Nanobody edits against a Rhodobacterales excisionase family DNA binding protein

Target sequence: MEQFDDMLTPREWCKKLQKSGAIISERALRTKAREHGQFYALGRAMMLSADHVEKLLTLDAANSKRAD

Starting nanobody: EVQLVESGGGLVQPGGSLRLSCAASGVNSGLSVMGWFRQAPGKGREFVATHQRFLNRYRTNYADSVKGRFTISRDNAGNSVYLQMNSLRAEDTAVYYCLFRRLTFAPNPSETQYWGQGTQVTVSS

Predicted starting complex, target first:
Amino acid sequence: MEQFDDMLTPREWCKKLQKSGAIISERALRTKAREHGQFYALGRAMMLSADHVEKLLTLDAANSKRAD
Amino acid sequence: EVQLVESGGGLVQPGGSLRLSCAASGVNSGLSVMGWFRQAPGKGREFVATHQRFLNRYRTNYADSVKGRFTISRDNAGNSVYLQMNSLRAEDTAVYYCLFRRLTFAPNPSETQYWGQGTQVTVSS
Repeated sequence: MEQFDDMLTPREWCKKLQKSGAIISERALRTKAREHGQFYALGRAMMLSADHVEKLLTLDAANSKRAD
Repeated sequence: EVQLVESGGGLVQPGGSLRLSCAASGVNSGLSVMGWFRQAPGKGREFVATHQRFLNRYRTNYADSVKGRFTISRDNAGNSVYLQMNSLRAEDTAVYYCLFRRLTFAPNPSETQYWGQGTQVTVSS
């Protein structure tokens, strides 16, 4: 078991995900994270775990595909 | 351009097994969901199973009606997905559709979600 891997800023997450071929706006990631409460605050910084990012991407995609 | 090629459907007796395959081309599979939905006559398309890949992590999900009988898997490259269907029942009869979806916030579903043509599975004595 290893539930937690990375704790990165939204900018760092965007760079990491771009290496895997995903184009994700930092602004959209921050907005979605706040809307769904999927983040930790560390001082002034927003920090996202791998679980947070995966959940955000999954919630958005899952909600739209059934309305197809 | 993303293309999905499905195979493995057919006619089988109750209690039998089938293995569905779906090969995706034109994809980057590192942040994606692949999976299977099915549509029985006169019904809407229903979720069967998904394999979600997020970097070097993965997660599988199953509809309650298929848990313990169906197993979804994905090859090492992540471009093909498989559905092993065991202990088949008449109610599993449907057209099975392969899904590929990018994990992203893109607003246009036509750029992020793709469906195969469907393959018929018929379970009949």

The site on this excisionase family protein combines hydrophobic helix residues (Leu17, Leu29, Val53, Leu56, Leu57), acidic Asp51 and Glu54, a loop from Gly21 to Ile24, and the C-terminal tail. Structures and effects on binding are all computed, with no experiment behind them. Numbering is sequential along each chain, not by an antibody scheme. Every edit is to the nanobody, and each mutant is compared with the baseline, the best design so far.

In CDR1, p.Asn28Thr replaces a hydrogen bond partner of the target's Ser20 backbone. Predicted affinity is about unchanged, and the baseline stays. Threonine only grazes target Ser20 and Gly21, so the bond seems dispensable.

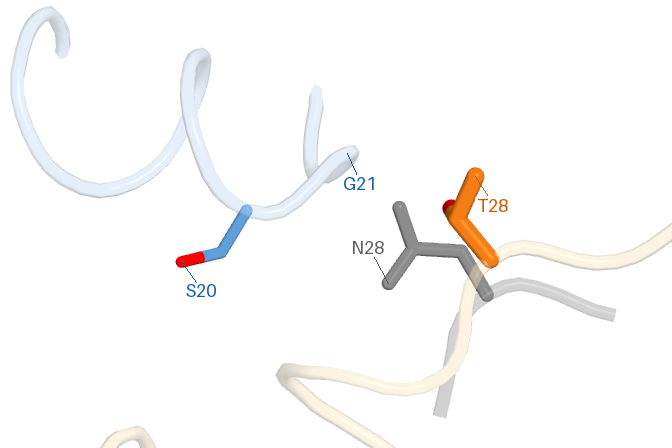
Position 28 with p.Asn28Thr, the old side chain gray, the new one orange, and target Ser20 and Gly21 blue. In every panel, a dashed line is a polar contact in that particular model; only those that persist from model to model count as bonds in the text.

Nearby, p.Gly30Lys adds a side chain where glycine has no steady target contact. Predicted affinity increases, and this becomes the baseline. Lysine just brushes target Ser20, while the nanobody's Gln52 loses hold of target Thr58. These contacts do not explain the gain.

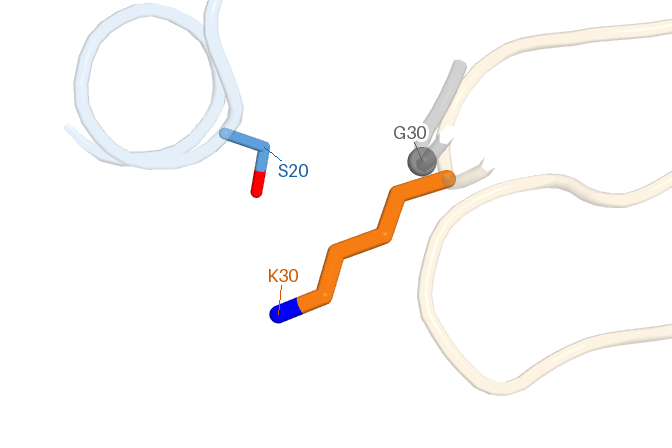
The p.Gly30Lys edit with target Ser20.

In CDR2, p.Arg53Gln changes a residue with no lasting target contact. The mutant ranks about level and is not kept. Glutamine is equally unengaged, though the nanobody's Leu55 slips off target Leu17. The charge here appears to matter little.

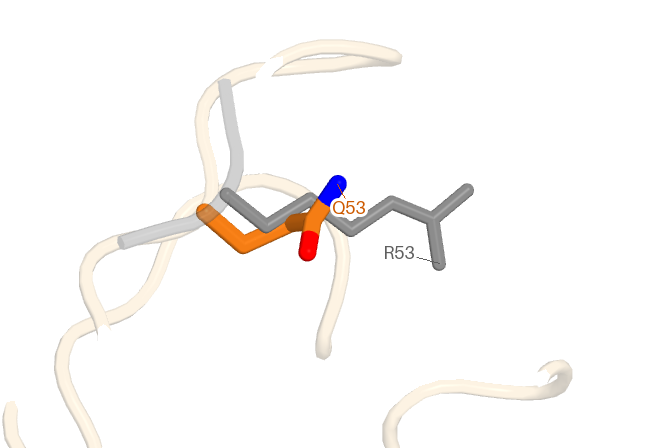
The p.Arg53Gln edit, with no target residue near enough to draw.

The CDR3 edit p.Arg101Thr shortens a side chain resting against target Ala61. Predicted affinity decreases sharply, and no reliable binding arrangement emerges. So modest a contact hardly accounts for this; arginine may also support the shape of CDR3.

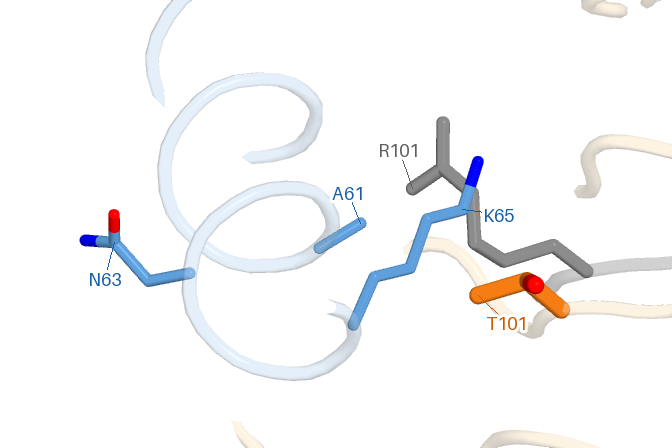
The p.Arg101Thr edit with target Ala61, Asn63 and Lys65.

One mutant combines p.Phe54Asn, p.Arg59Gly and p.Gln113Gly. Phe54 lies against target Trp13, Leu17, Ala50, Val53, Glu54 and Leu57; Arg59 forms salt bridges with target Asp51 and Glu54; Gln113 grazes target Arg66. It comes out behind in the prediction. The nanobody shifts, and Asn54 hydrogen-bonds to target Glu54 and Thr58 and touches Leu57, while neither glycine holds a contact. The new bonds probably cannot repay the lost hydrophobic burial and charge pairing.

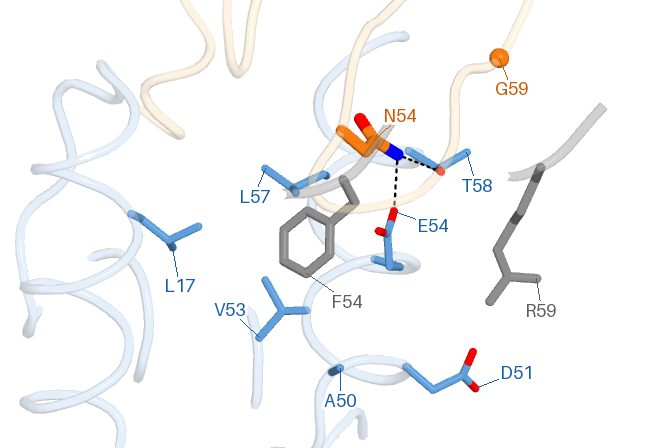
The p.Phe54Asn and p.Arg59Gly edits near target Leu17, Asp51, Glu54 and Leu57.

Next come p.Leu55Pro, p.Arg57Gly and p.Leu103Ser. Leu55 meets target Lys16 and Leu17, Arg57 touches target Ala50 and pairs with Asp51 and Glu54, and Leu103 leans on target Leu57. The set is expected to hurt greatly, and the complex cannot be modelled with confidence. Losing nonpolar surface and salt bridges could be responsible, as could proline and glycine reshaping CDR2.

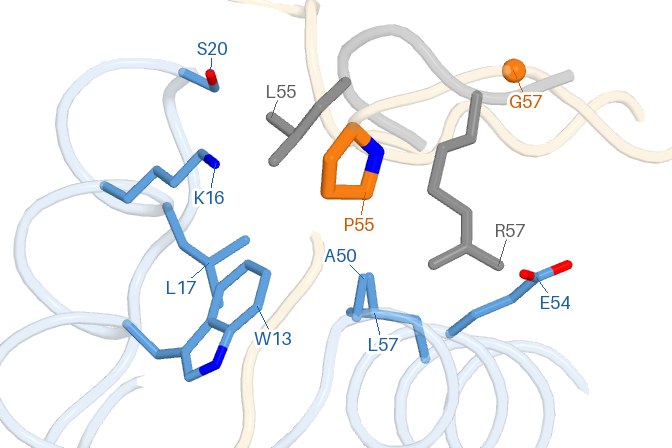
The p.Leu55Pro and p.Arg57Gly edits near target Lys16, Leu17, Ala50 and Glu54.

Another mutant carries p.Leu55Asp, p.Phe105Leu and p.Pro109Ile. Leu55 covers target Lys16 and Leu17, Phe105 nestles among target Ile24, Ala28, Leu29, Lys32, Leu56 and Leu57, and Pro109 has no steady partner. It ranks far lower, with no dependable placement. Aspartate brings charge to a partly nonpolar surface and leucine may underfill the pocket, but the effects cannot be separated.

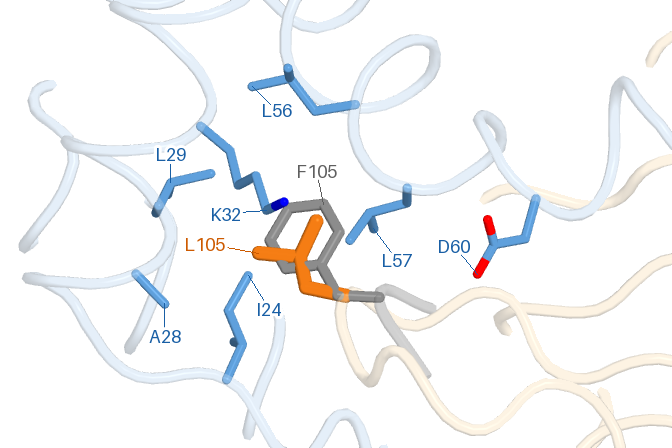
The p.Phe105Leu edit with target Ile24, Leu29, Leu56 and Leu57.

The edits p.Phe54Tyr, p.Arg57Lys and p.Phe105Tyr alter both phenylalanines on the target's hydrophobic patches and an arginine paired with target Asp51 and Glu54. Predicted affinity decreases steeply, and the binding geometry is uncertain. Although rings and charge are preserved, either patch may lack room or a hydrogen bond partner for a hydroxyl.

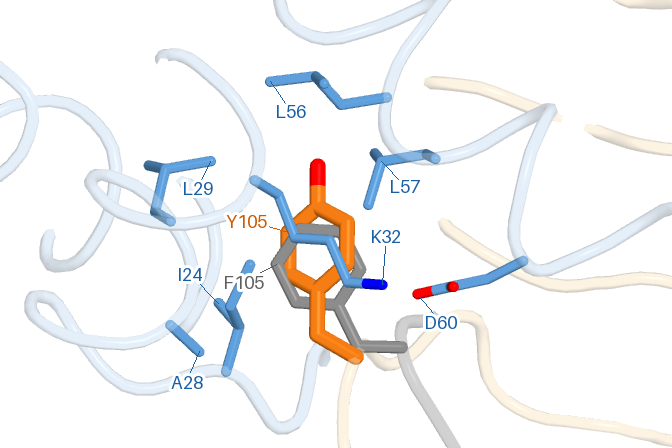
The p.Phe105Tyr edit with target Ala28, Leu29, Lys32 and Leu56.

With p.Leu31Val, p.Gln52Arg and p.Gln113Glu, the old contacts are Leu31 against target Leu17 and Ala22, Gln52 hydrogen-bonded to target Glu54, and Gln113 skimming target Arg66. This mutant comes out ahead in the prediction and becomes the baseline. In a shifted pose, Val31 keeps only target Ala22, Arg52 forms a salt bridge with target Glu54 and touches Thr58, and Glu113 pairs with target Arg66. The nanobody's Lys30 gains a backbone-to-backbone hydrogen bond with target Ser20 as Asn28 loses its own bond there. Complementary charge is a plausible reason, though no edit is isolated.

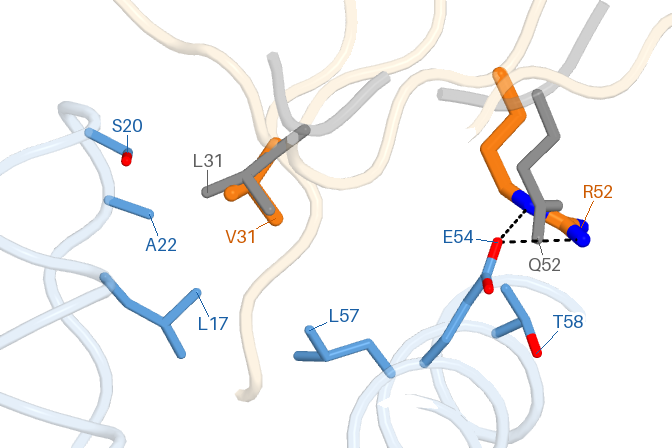
The p.Gln52Arg and p.Leu31Val edits near target Leu17, Ala22, Glu54 and Thr58.

The combination p.Ser29Ala, p.Phe54Asn and p.Leu103Asn changes a serine skirting target Ser20 to Ala22, the ring on the target's Leu17 and Val53 patch, and a leucine now only brushing target Ile24 and Leu57. It is expected to hurt badly, and no convincing complex forms in the model. Polar amides probably suit these nonpolar surroundings poorly.

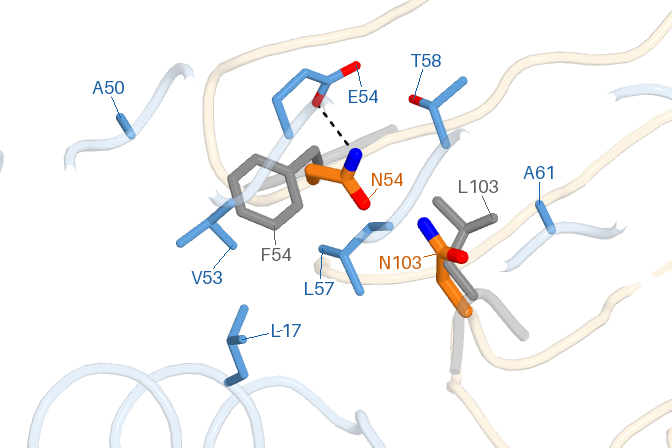
The p.Phe54Asn and p.Leu103Asn edits near target Leu17, Val53 and Leu57.

The edits p.Lys30Gly, p.Arg52Gln and p.Glu113Gln restore starting residues at positions touching target Ser20, Glu54 and Thr58, and Arg66, respectively. The mutant ranks much lower. Gly30 keeps the backbone bond and Gln52 hydrogen-bonds to target Thr58, but both salt bridges vanish. Since Val31 remains, the reverted residues as a group seem to supply the baseline's advantage.

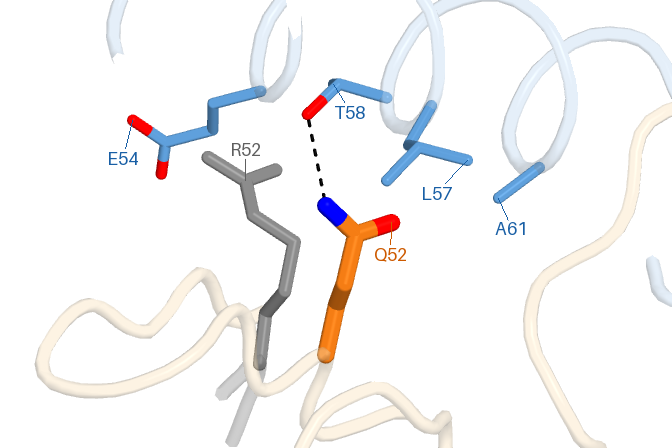
The p.Arg52Gln edit with target Glu54, Leu57, Thr58 and Ala61.

In the set p.Asn28Ile, p.Arg52Gln and p.Phe105Lys, Asn28 lightly touches target Ser20 and Gly21, Arg52 pairs with target Glu54, and Phe105 fills the pocket by target Leu29. Predicted affinity decreases greatly, leaving the nanobody's position unresolved. Placing a charge among leucines, near the target's own Lys32, is probably costly, as is removing the salt bridge.

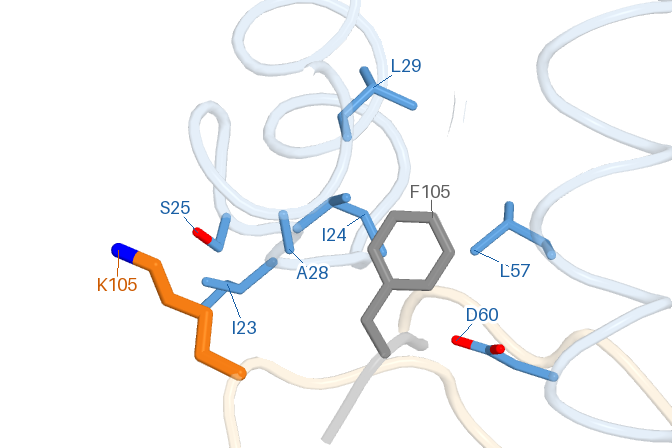
The p.Phe105Lys variant laid onto the earlier design's pose, with target Ile24, Leu29 and Leu57.

Another mutant joins p.Arg57Lys, p.Arg102His and p.Phe105Asn. Arg57 pairs with target Asp51 and Glu54, Arg102 grazes target Gly21, and Phe105 occupies its pocket. It ranks lower. Lys57 keeps the salt bridges and His102 the glancing contact. Asn105 hydrogen-bonds to the target's Ser25 backbone and still meets Ile24 and Leu57, but leaves Ala28, Leu29, Lys32 and Leu56. The emptier pocket is a likely cause, along with lost bonds from the nanobody's Lys30 and Glu113.

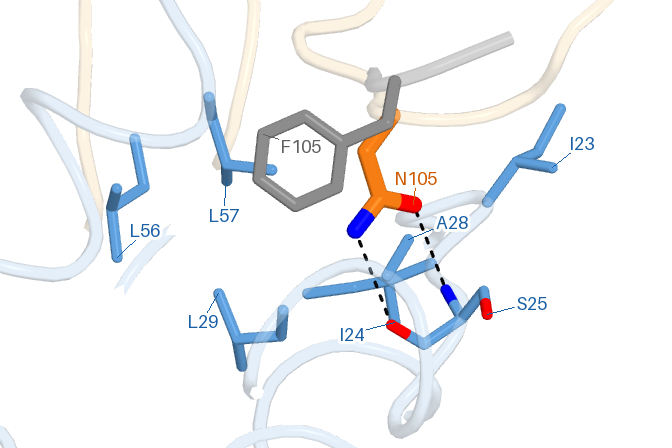
The p.Phe105Asn edit with target Ile24, Ser25, Leu29 and Leu57.

The edits p.Arg52Ser, p.Leu103Met and p.Phe105Gln replace, in order, a partner of target Glu54, a light contact with target Ile24 and Leu57, and the pocket ring. This mutant falls far behind in the prediction, without a trustworthy docked structure. Serine cannot form the salt bridge, and glutamine is probably too polar for the pocket.

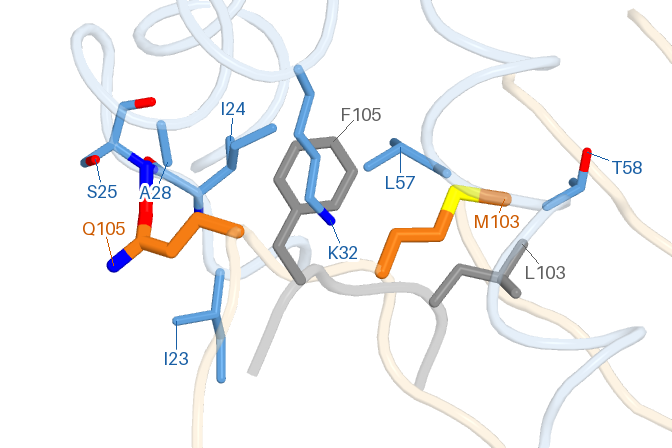
The p.Phe105Gln and p.Leu103Met edits near target Ile24, Ala28, Lys32 and Leu57.

In p.Ser29Asn, p.Ser32Asn and p.Asn56Asp, Ser29 skims target Ser20 to Ala22, while Ser32 and Asn56 have no steady contact. The set is expected to help and becomes the baseline. Asn29 rests on target Gly21 and hydrogen-bonds to its backbone. Asn32 and Asp56 stay unengaged, and the nanobody's Leu55 loses target Trp13. The new bond may explain the gain, though indirect effects of the other edits remain possible.

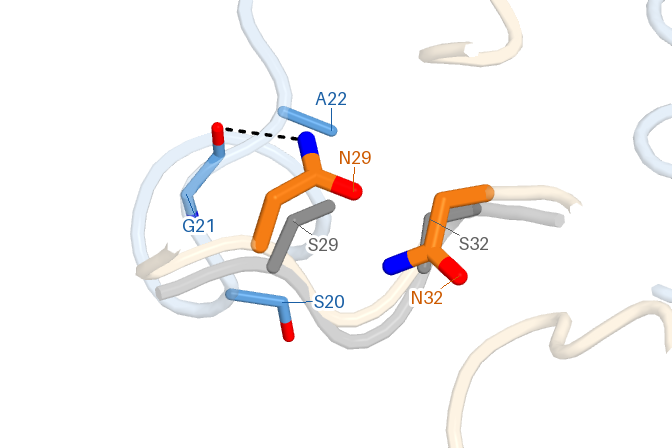
The p.Ser29Asn and p.Ser32Asn edits with target Ser20, Gly21 and Ala22.

On this baseline, p.Asn28Thr replaces a residue only grazing target Ser20 and Gly21. Predicted affinity holds about steady, and the edit is not kept. Threonine has no stable contact, and the nanobody's Asn29 loses its bond to target Gly21, which casts doubt on that bond's importance.

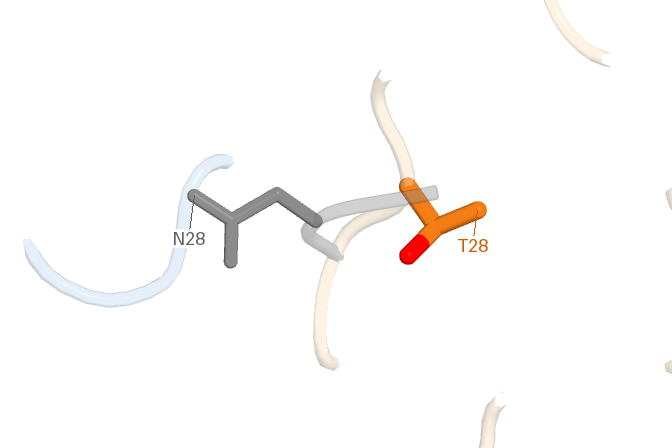
The p.Asn28Thr edit, with no target residue close enough to show.

The edits p.Val33Ile, p.Leu103Met and p.Thr104Val change light contacts: Val33 with target Ala67, Leu103 with target Ile24 and Leu57, and Thr104 with target Ile23, Ile24 and Leu57. The mutant ranks far lower, and its placement is unreliable. Such faint contacts do not explain the drop; altered loop shape might.

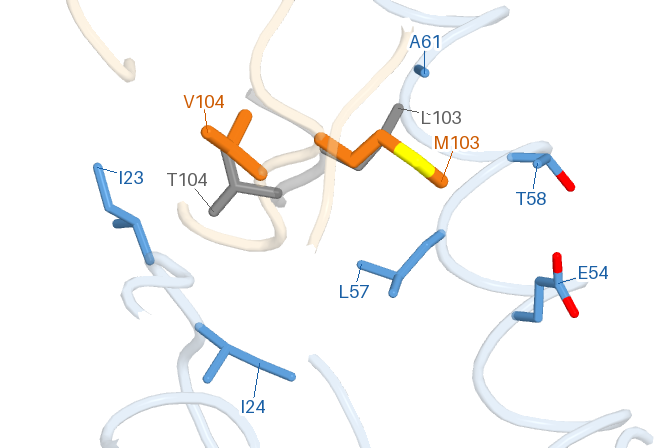
The p.Leu103Met and p.Thr104Val edits near target Ile23, Ile24 and Leu57.

The best design carries p.Ser29Asn, p.Gly30Lys, p.Leu31Val, p.Ser32Asn, p.Gln52Arg, p.Asn56Asp and p.Gln113Glu. It ranks far above the start in predicted binding, with a moderately confident interface.

Final nanobody: EVQLVESGGGLVQPGGSLRLSCAASGVNNKVNVMGWFRQAPGKGREFVATHRRFLDRYRTNYADSVKGRFTISRDNAGNSVYLQMNSLRAEDTAVYYCLFRRLTFAPNPSETEYWGQGTQVTVSS

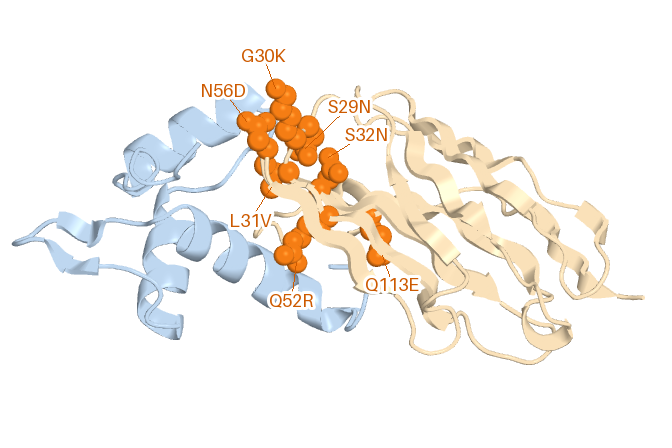
The final complex, target pale blue and nanobody pale orange, with side chains that differ from the start as orange spheres.

The predictions favor phenylalanine at nanobody position 54, on the target's Trp13, Leu17 and Val53 patch, and at 105, in the pocket lined by target Ile24, Leu29, Leu56 and Leu57, with Leu55 covering target Lys16 and Leu17. Every mutant replacing one of these ranks lower, although each also carries other edits.

They favor positive side chains, here Arg52 and Arg57, facing the target's acidic Asp51 and Glu54. Along target Ser20 to Ala22, they favor the nanobody's Asn29 and Lys30 bonding to backbone, with nonpolar Val31 alongside. Glu113 is less certain, as its salt bridge is not among the final design's main contacts. Nanobody positions 28 and 53 tolerate the substitutions tried.

On these predictions, avoid smaller or more polar replacements for the phenylalanines, and avoid removing the positive charges facing the acidic patch. Be wary, too, of changing the nanobody's Arg101 or Leu103, which seem to matter more than their modest contacts suggest.